# Tuning a minibinder against a MoaD/ThiS family protein

The target is a MoaD/ThiS family protein: MNADNLDITLTRGPDNSATVQITVRLFGTARRAAGLTHLEIAAPARCSERQLARLIQSSIPSLVGPVIDIDTLRLKTSHTFNLNGVAFIDGEVELRSGDEILLFSSQAGG

The starting design is an 88-residue minibinder: QSLKDIVEQAADLHRTVKKALKELGGKMSKNLKKFIKLVLNFILFKLDRNEKKIKDPEKVFDDIRKVIKNPSEKGVRKFIKKMKKIAQ

All structures and outcomes here are computed by a model, not measured in an assay.

Two binder helices lie against the target. On helix 1, Q9 hydrogen-bonds to the backbone of target G28, and D12 forms a salt bridge with target R31. On helix 2, F35, L38 and V39 cover a hydrophobic patch on the target's strands, made of F27, F88, L102 and F104. Each round mutates the parent, the best binder design so far.

## Round 1

N41->L changes a helix 2 residue that grazes target A108. It is expected to lower affinity, so the parent stays. The model cannot place the variant reliably, and so faint a contact does not explain the loss.

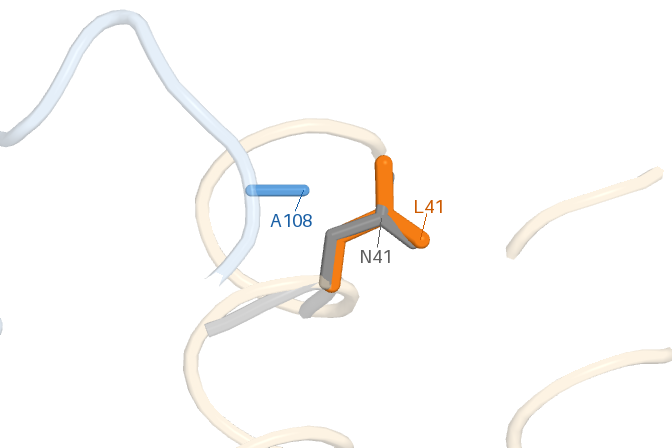
N41->L near target A108, with the old side chain gray, the new one orange and target residues blue. Dashes in these pictures mark polar contacts in a single prediction; the text goes by what most predictions agree on, which may be fewer bonds.

## Round 2

L13->E alters a helix 1 residue that brushes target F27, and L32->F a helix 2 residue resting on target G85. The predicted result is a large setback. No dependable pose emerges. Charge beside an aromatic ring or bulk against the loop could be responsible.

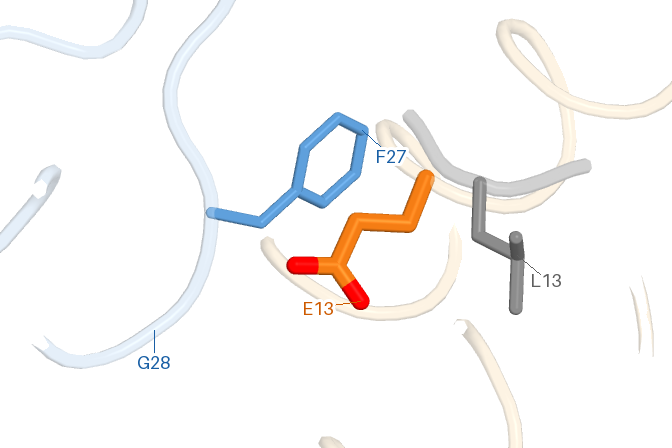
L13->E near target F27 and G28.

## Round 3

A20->S comes with K34->F. On helix 1, A20 skims target N84, G85 and V86, while K34 on helix 2 lies against target F88. With both in place, the binder appears to fall far short of the parent. Its placement is uncertain, and neither mutation can be blamed alone.

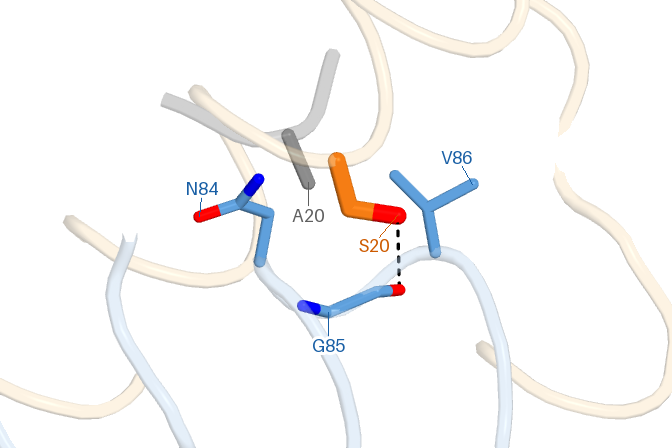
A20->S beside target N84, G85 and V86.

## Round 4

A20->Q changes only that alanine facing target N84 to V86. Predicted affinity decreases sharply relative to the parent. The model finds no convincing pose, perhaps because glutamine needs more room than the loop allows.

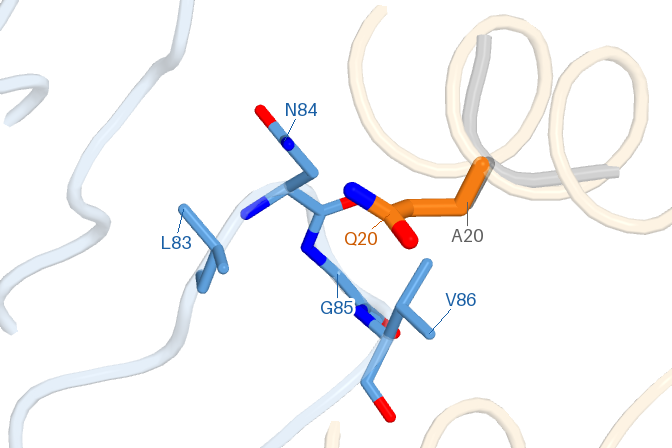
A20->Q beside target L83 through V86.

## Round 5

E8->I and L24->R both lie on helix 1, where E8 just reaches target R31 and L24 rests on target V86. The pair is predicted to leave the binder holding much less tightly. The pose is unresolved, though replacing a hydrophobic contact with a charge is a plausible cost.

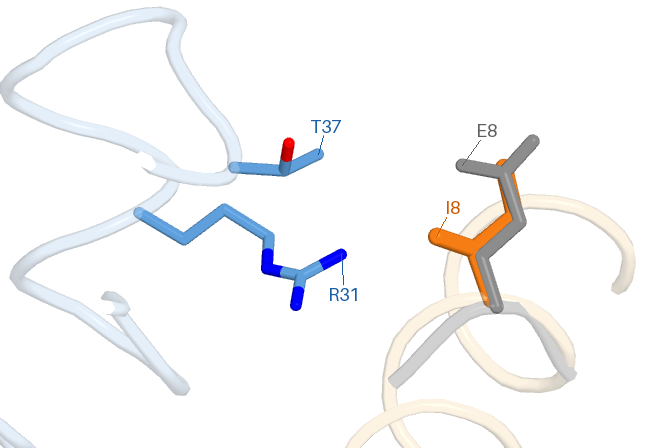
E8->I near target R31 and T37.

## Round 6

A20->Y, L24->Y and F35->W enlarge three side chains. A20 and L24 sit by target V86, and F35 covers target F27, L102 and F104. Compared with the parent, the set is predicted to reduce affinity greatly. Crowding may be the cause, but there is no trustworthy pose to confirm it.

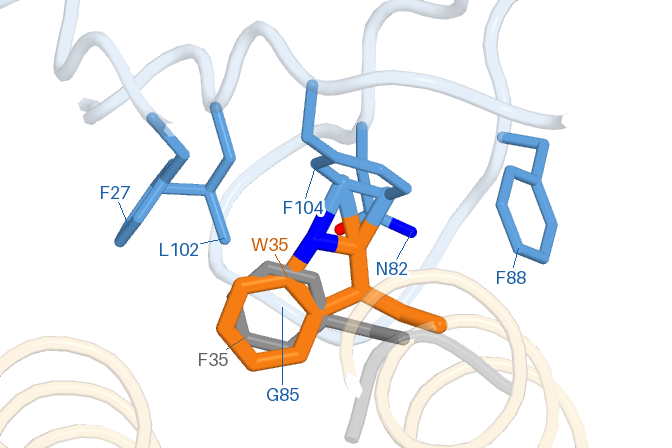
F35->W among target F27, F88, L102 and F104.

## Round 7

This round combines Q9->Y, L24->R and F42->H. Q9 meets target G28 and R31, L24 meets target V86, and F42 on helix 2 presses on target G28. Affinity is expected to fall steeply. The variant has no clear placement. Both designs carrying L24->R fare poorly, although neither isolates it.

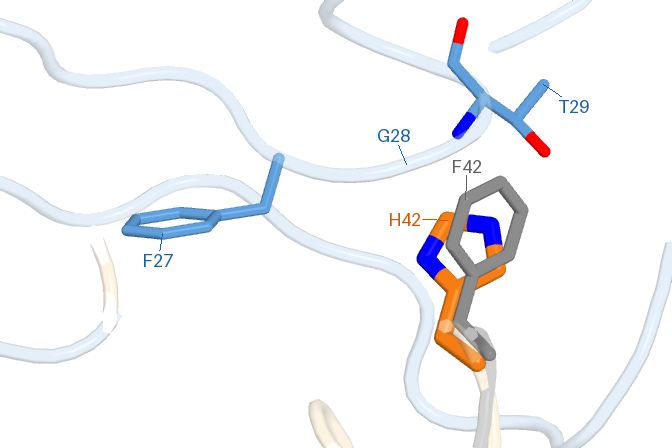
F42->H near target F27, G28 and T29.

## Round 8

F42->N swaps the ring against target G28 for a small amide. The prediction is a large improvement, and this becomes the parent. N42 only brushes target G28, G109 and G110. These glycines offer mostly backbone, which probably accommodates a compact polar group better than a bulky ring.

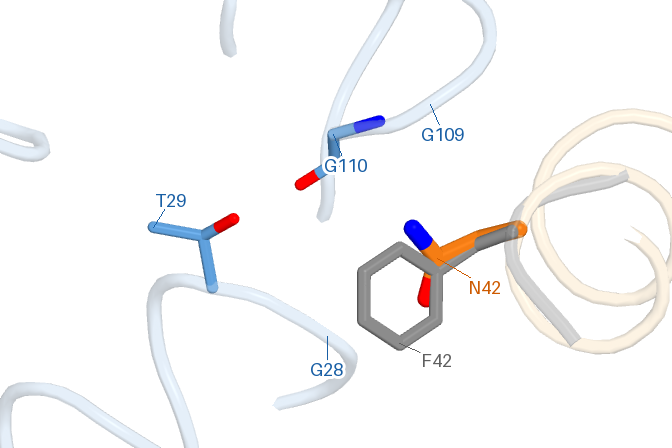
F42->N near target G28, T29, G109 and G110.

## Round 9

D12->W, N31->L and F35->R come together. In this parent, D12 pairs with target R25 and R31, N31 on helix 2 hydrogen-bonds to the backbone of target V86, and F35 covers the hydrophobic patch. The variant appears to underperform the parent badly. It lacks a reliable pose, and any of these changes in chemistry could be why.

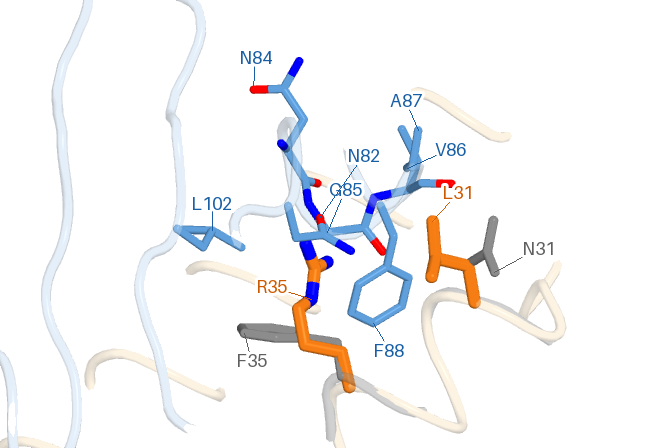
F35->R and N31->L near target V86, F88 and L102.

## Round 10

V39->F enlarges a residue seated on target F27 and F104. Computed affinity drops far below the parent's. F39 keeps both partners, but other contacts shift: binder N42 gains a hydrogen bond to the backbone of target S105, while packing is lost at target R25, G85 and F88. The ring may wedge the helices out of position.

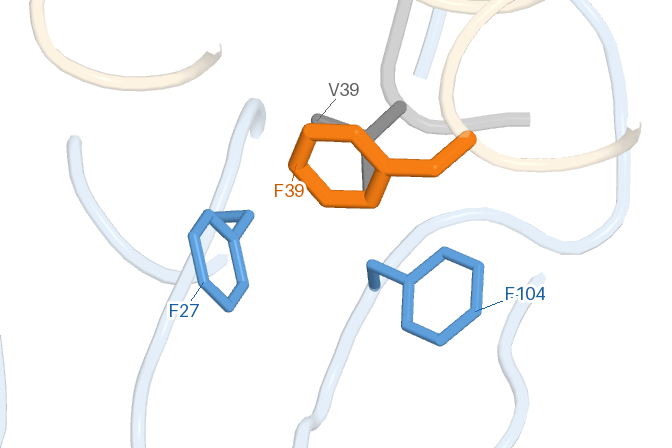
V39->F against target F27 and F104.

## Round 11

N31->L, now alone, replaces the amide that bonds to target V86 and touches target F88. In the model, it probably leaves the binder attached far less tightly. No firm pose results. Leucine is similar in size but has no hydrogen-bonding side chain, suggesting that the bond matters.

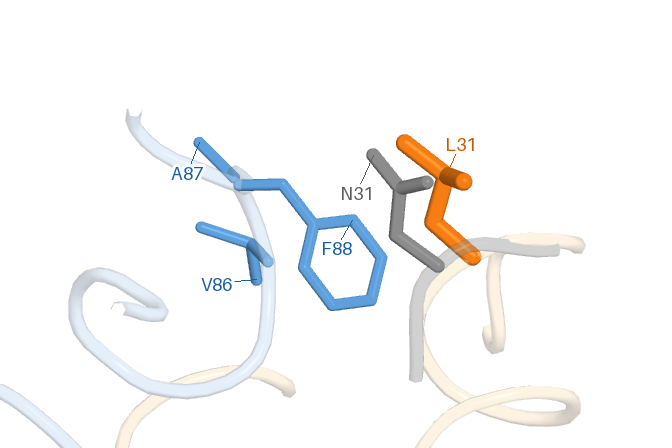
N31->L beside target V86, A87 and F88.

## Round 12

K34->E and L38->F change two residues resting on target F88, with L38 also reaching target F104 and S106. Together they are predicted to reduce affinity severely. With the pose uncertain, the charge reversal and the added bulk both remain suspects.

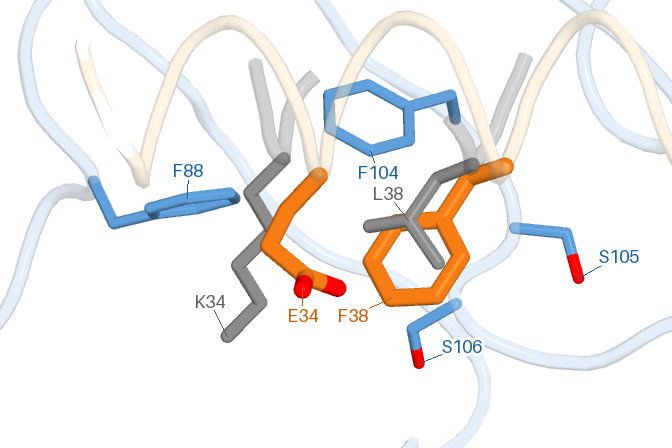
L38->F and K34->E near target F88, F104 and S106.

## Round 13

D12->G removes the side chain that lies on target F27 and pairs with target R25 and R31. It is expected to lower affinity greatly. The model cannot settle on a pose. Lost salt bridges are a likely cause, and glycine may also loosen the helix.

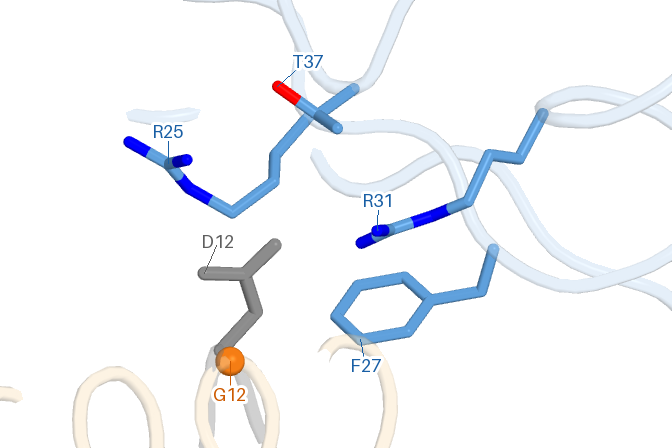
D12->G near target R25, F27 and R31.

## Round 14

D5->E lengthens an acidic helix 1 residue that grazes target R31. The computed verdict is a setback. E5 holds no steady contact, although binder Q9 gains packing on target F27 and binder A20 on target G85. The shorter acid may position its charge better.

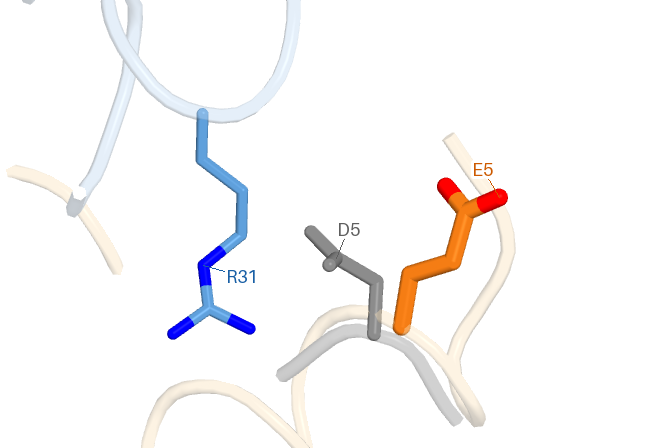
D5->E near target R31.

## Round 15

R15->E, L24->E and N42->Y are combined. R15 on helix 1 sits near the like-charged target R25, L24 rests on target V86, and N42 skims the target's glycines. The binder appears to trail the parent by a wide margin. Its placement is unclear. Charge at 24 or a ring at 42 could outweigh any relief of repulsion.

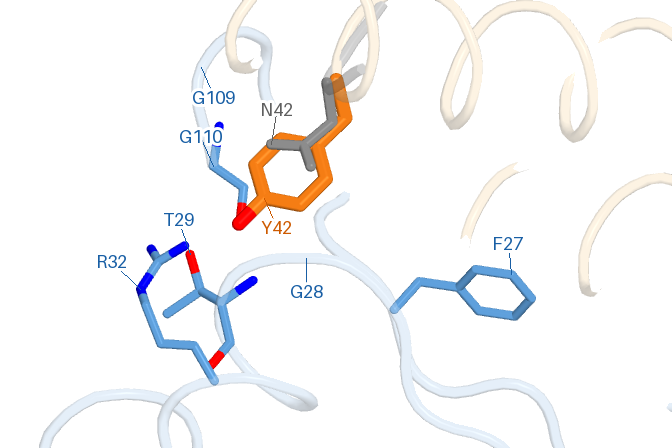
N42->Y near target G28, R32, G109 and G110.

## Round 16

F45->G and D48->K lie on helix 2, where F45 leans on target G109 and D48 has no lasting target contact. Predicted affinity increases, and both mutations join the parent. Neither new residue steadily touches the target, so the contacts leave the gain unexplained.

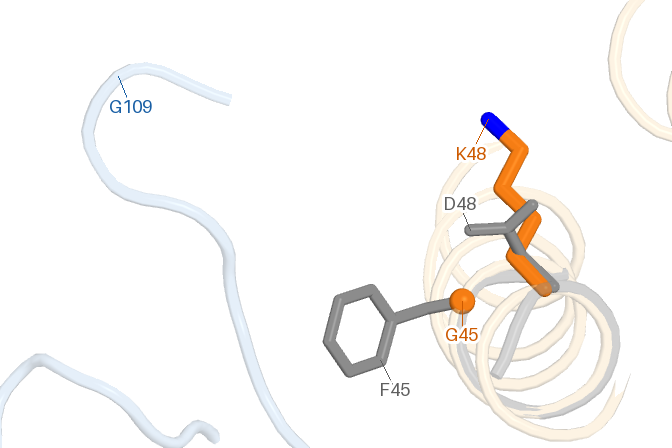
F45->G and D48->K with target G109.

## Round 17

L38->T shortens the side chain spanning target F88, F104 and S106. The binder is predicted to hold much less tightly. T38 keeps target F104 and S106 but loses target F88, suggesting that leucine's hydrophobic reach is needed to bridge the two rings.

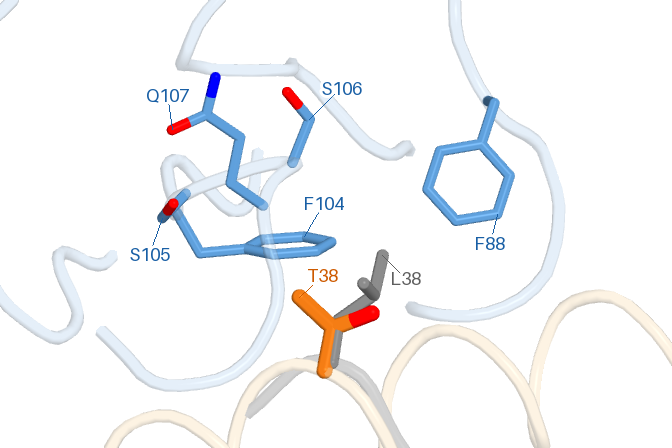
L38->T near target F88, F104 and S106.

## Round 18

This round makes R15->H, K46->Y and E51->A. R15 sits near target R25, while K46 and E51 on helix 2 have no steady target contact in the parent. The set is predicted to enhance affinity and is carried forward.

H15 hydrogen-bonds to target E100, Y46 brushes target R32, and A51 stays clear. Binder K19 now meets target N84 and E100, and binder E23 hydrogen-bonds to target N84. Trading repulsion for a hydrogen bond may help seat helix 1, though R15->H is not tested alone.

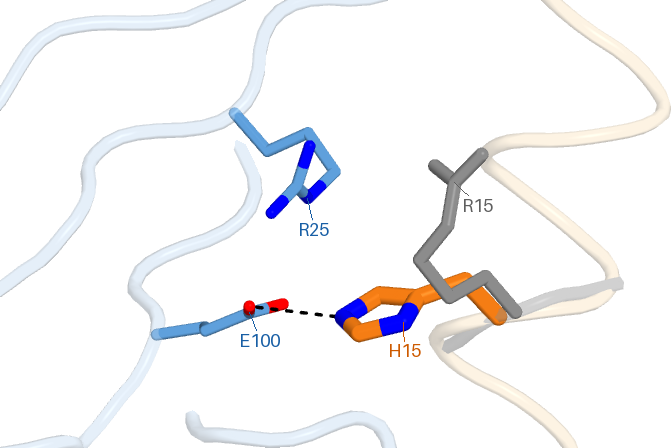
R15->H near target R25 and E100.

## Round 19

Y46->A removes the ring that brushes target R32. It is expected to leave affinity about intact, and the parent stays. A46 has no steady contact. Packing appears at target R31, R32 and N82, while the recent contacts of binder K19 and E23 disappear. Neither those contacts nor the tyrosine seems essential.

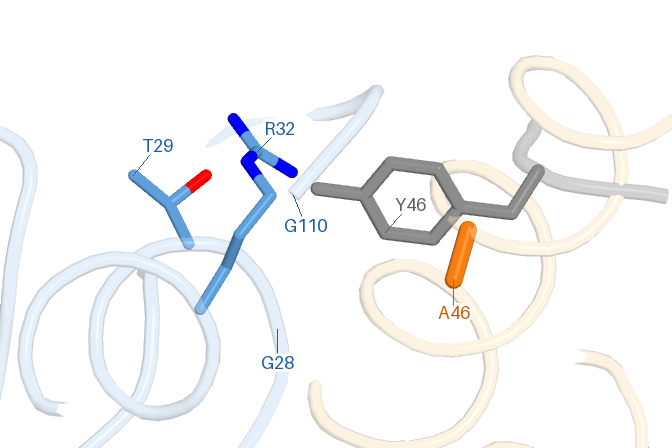
Y46->A near target G28, T29, R32 and G110.

## What this target wants

The best design is that of round 18, carrying R15->H, F42->N, F45->G, K46->Y, D48->K and E51->A. Its interface is modelled confidently, and it is predicted to bind far better than the start.

Its sequence is: QSLKDIVEQAADLHHTVKKALKELGGKMSKNLKKFIKLVLNNILGYLKRNAKKIKDPEKVFDDIRKVIKNPSEKGVRKFIKKMKKIAQ

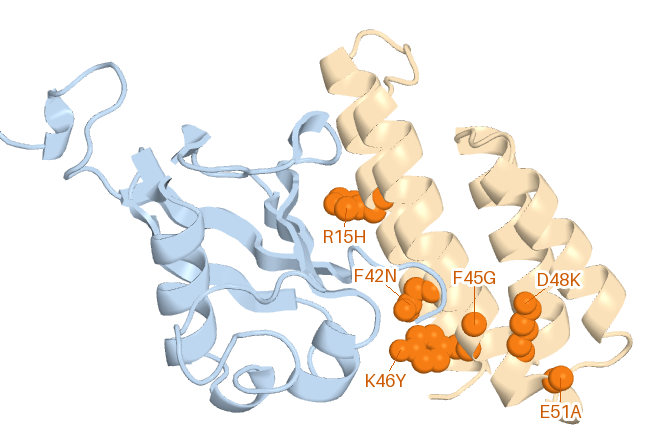
The final complex, with the target pale blue, the binder pale orange and side chains that differ from the start as orange spheres.

The predictions favor closely fitted hydrophobic side chains at the center: binder F35, L38 and V39 over target F27, F88, L102 and F104. Avoid a ring at 39 or a short polar residue at 38. Beside target G85 and V86, they favor a small residue at binder position 20 and probably the leucines at 24 and 32, which are only changed in combinations.

Around this core, they favor specific polar partners: binder D5 and D12 facing target R31, and binder N31 bonding to the backbone of target V86. Binder Q9 at target G28 and binder H15 at target E100 fit the same pattern, on less direct evidence.

Near the target's glycine-bearing loops, the predictions favor less bulk, with a small polar residue at binder position 42 and possibly no ring at 45. Position 46 tolerates either tyrosine or alanine.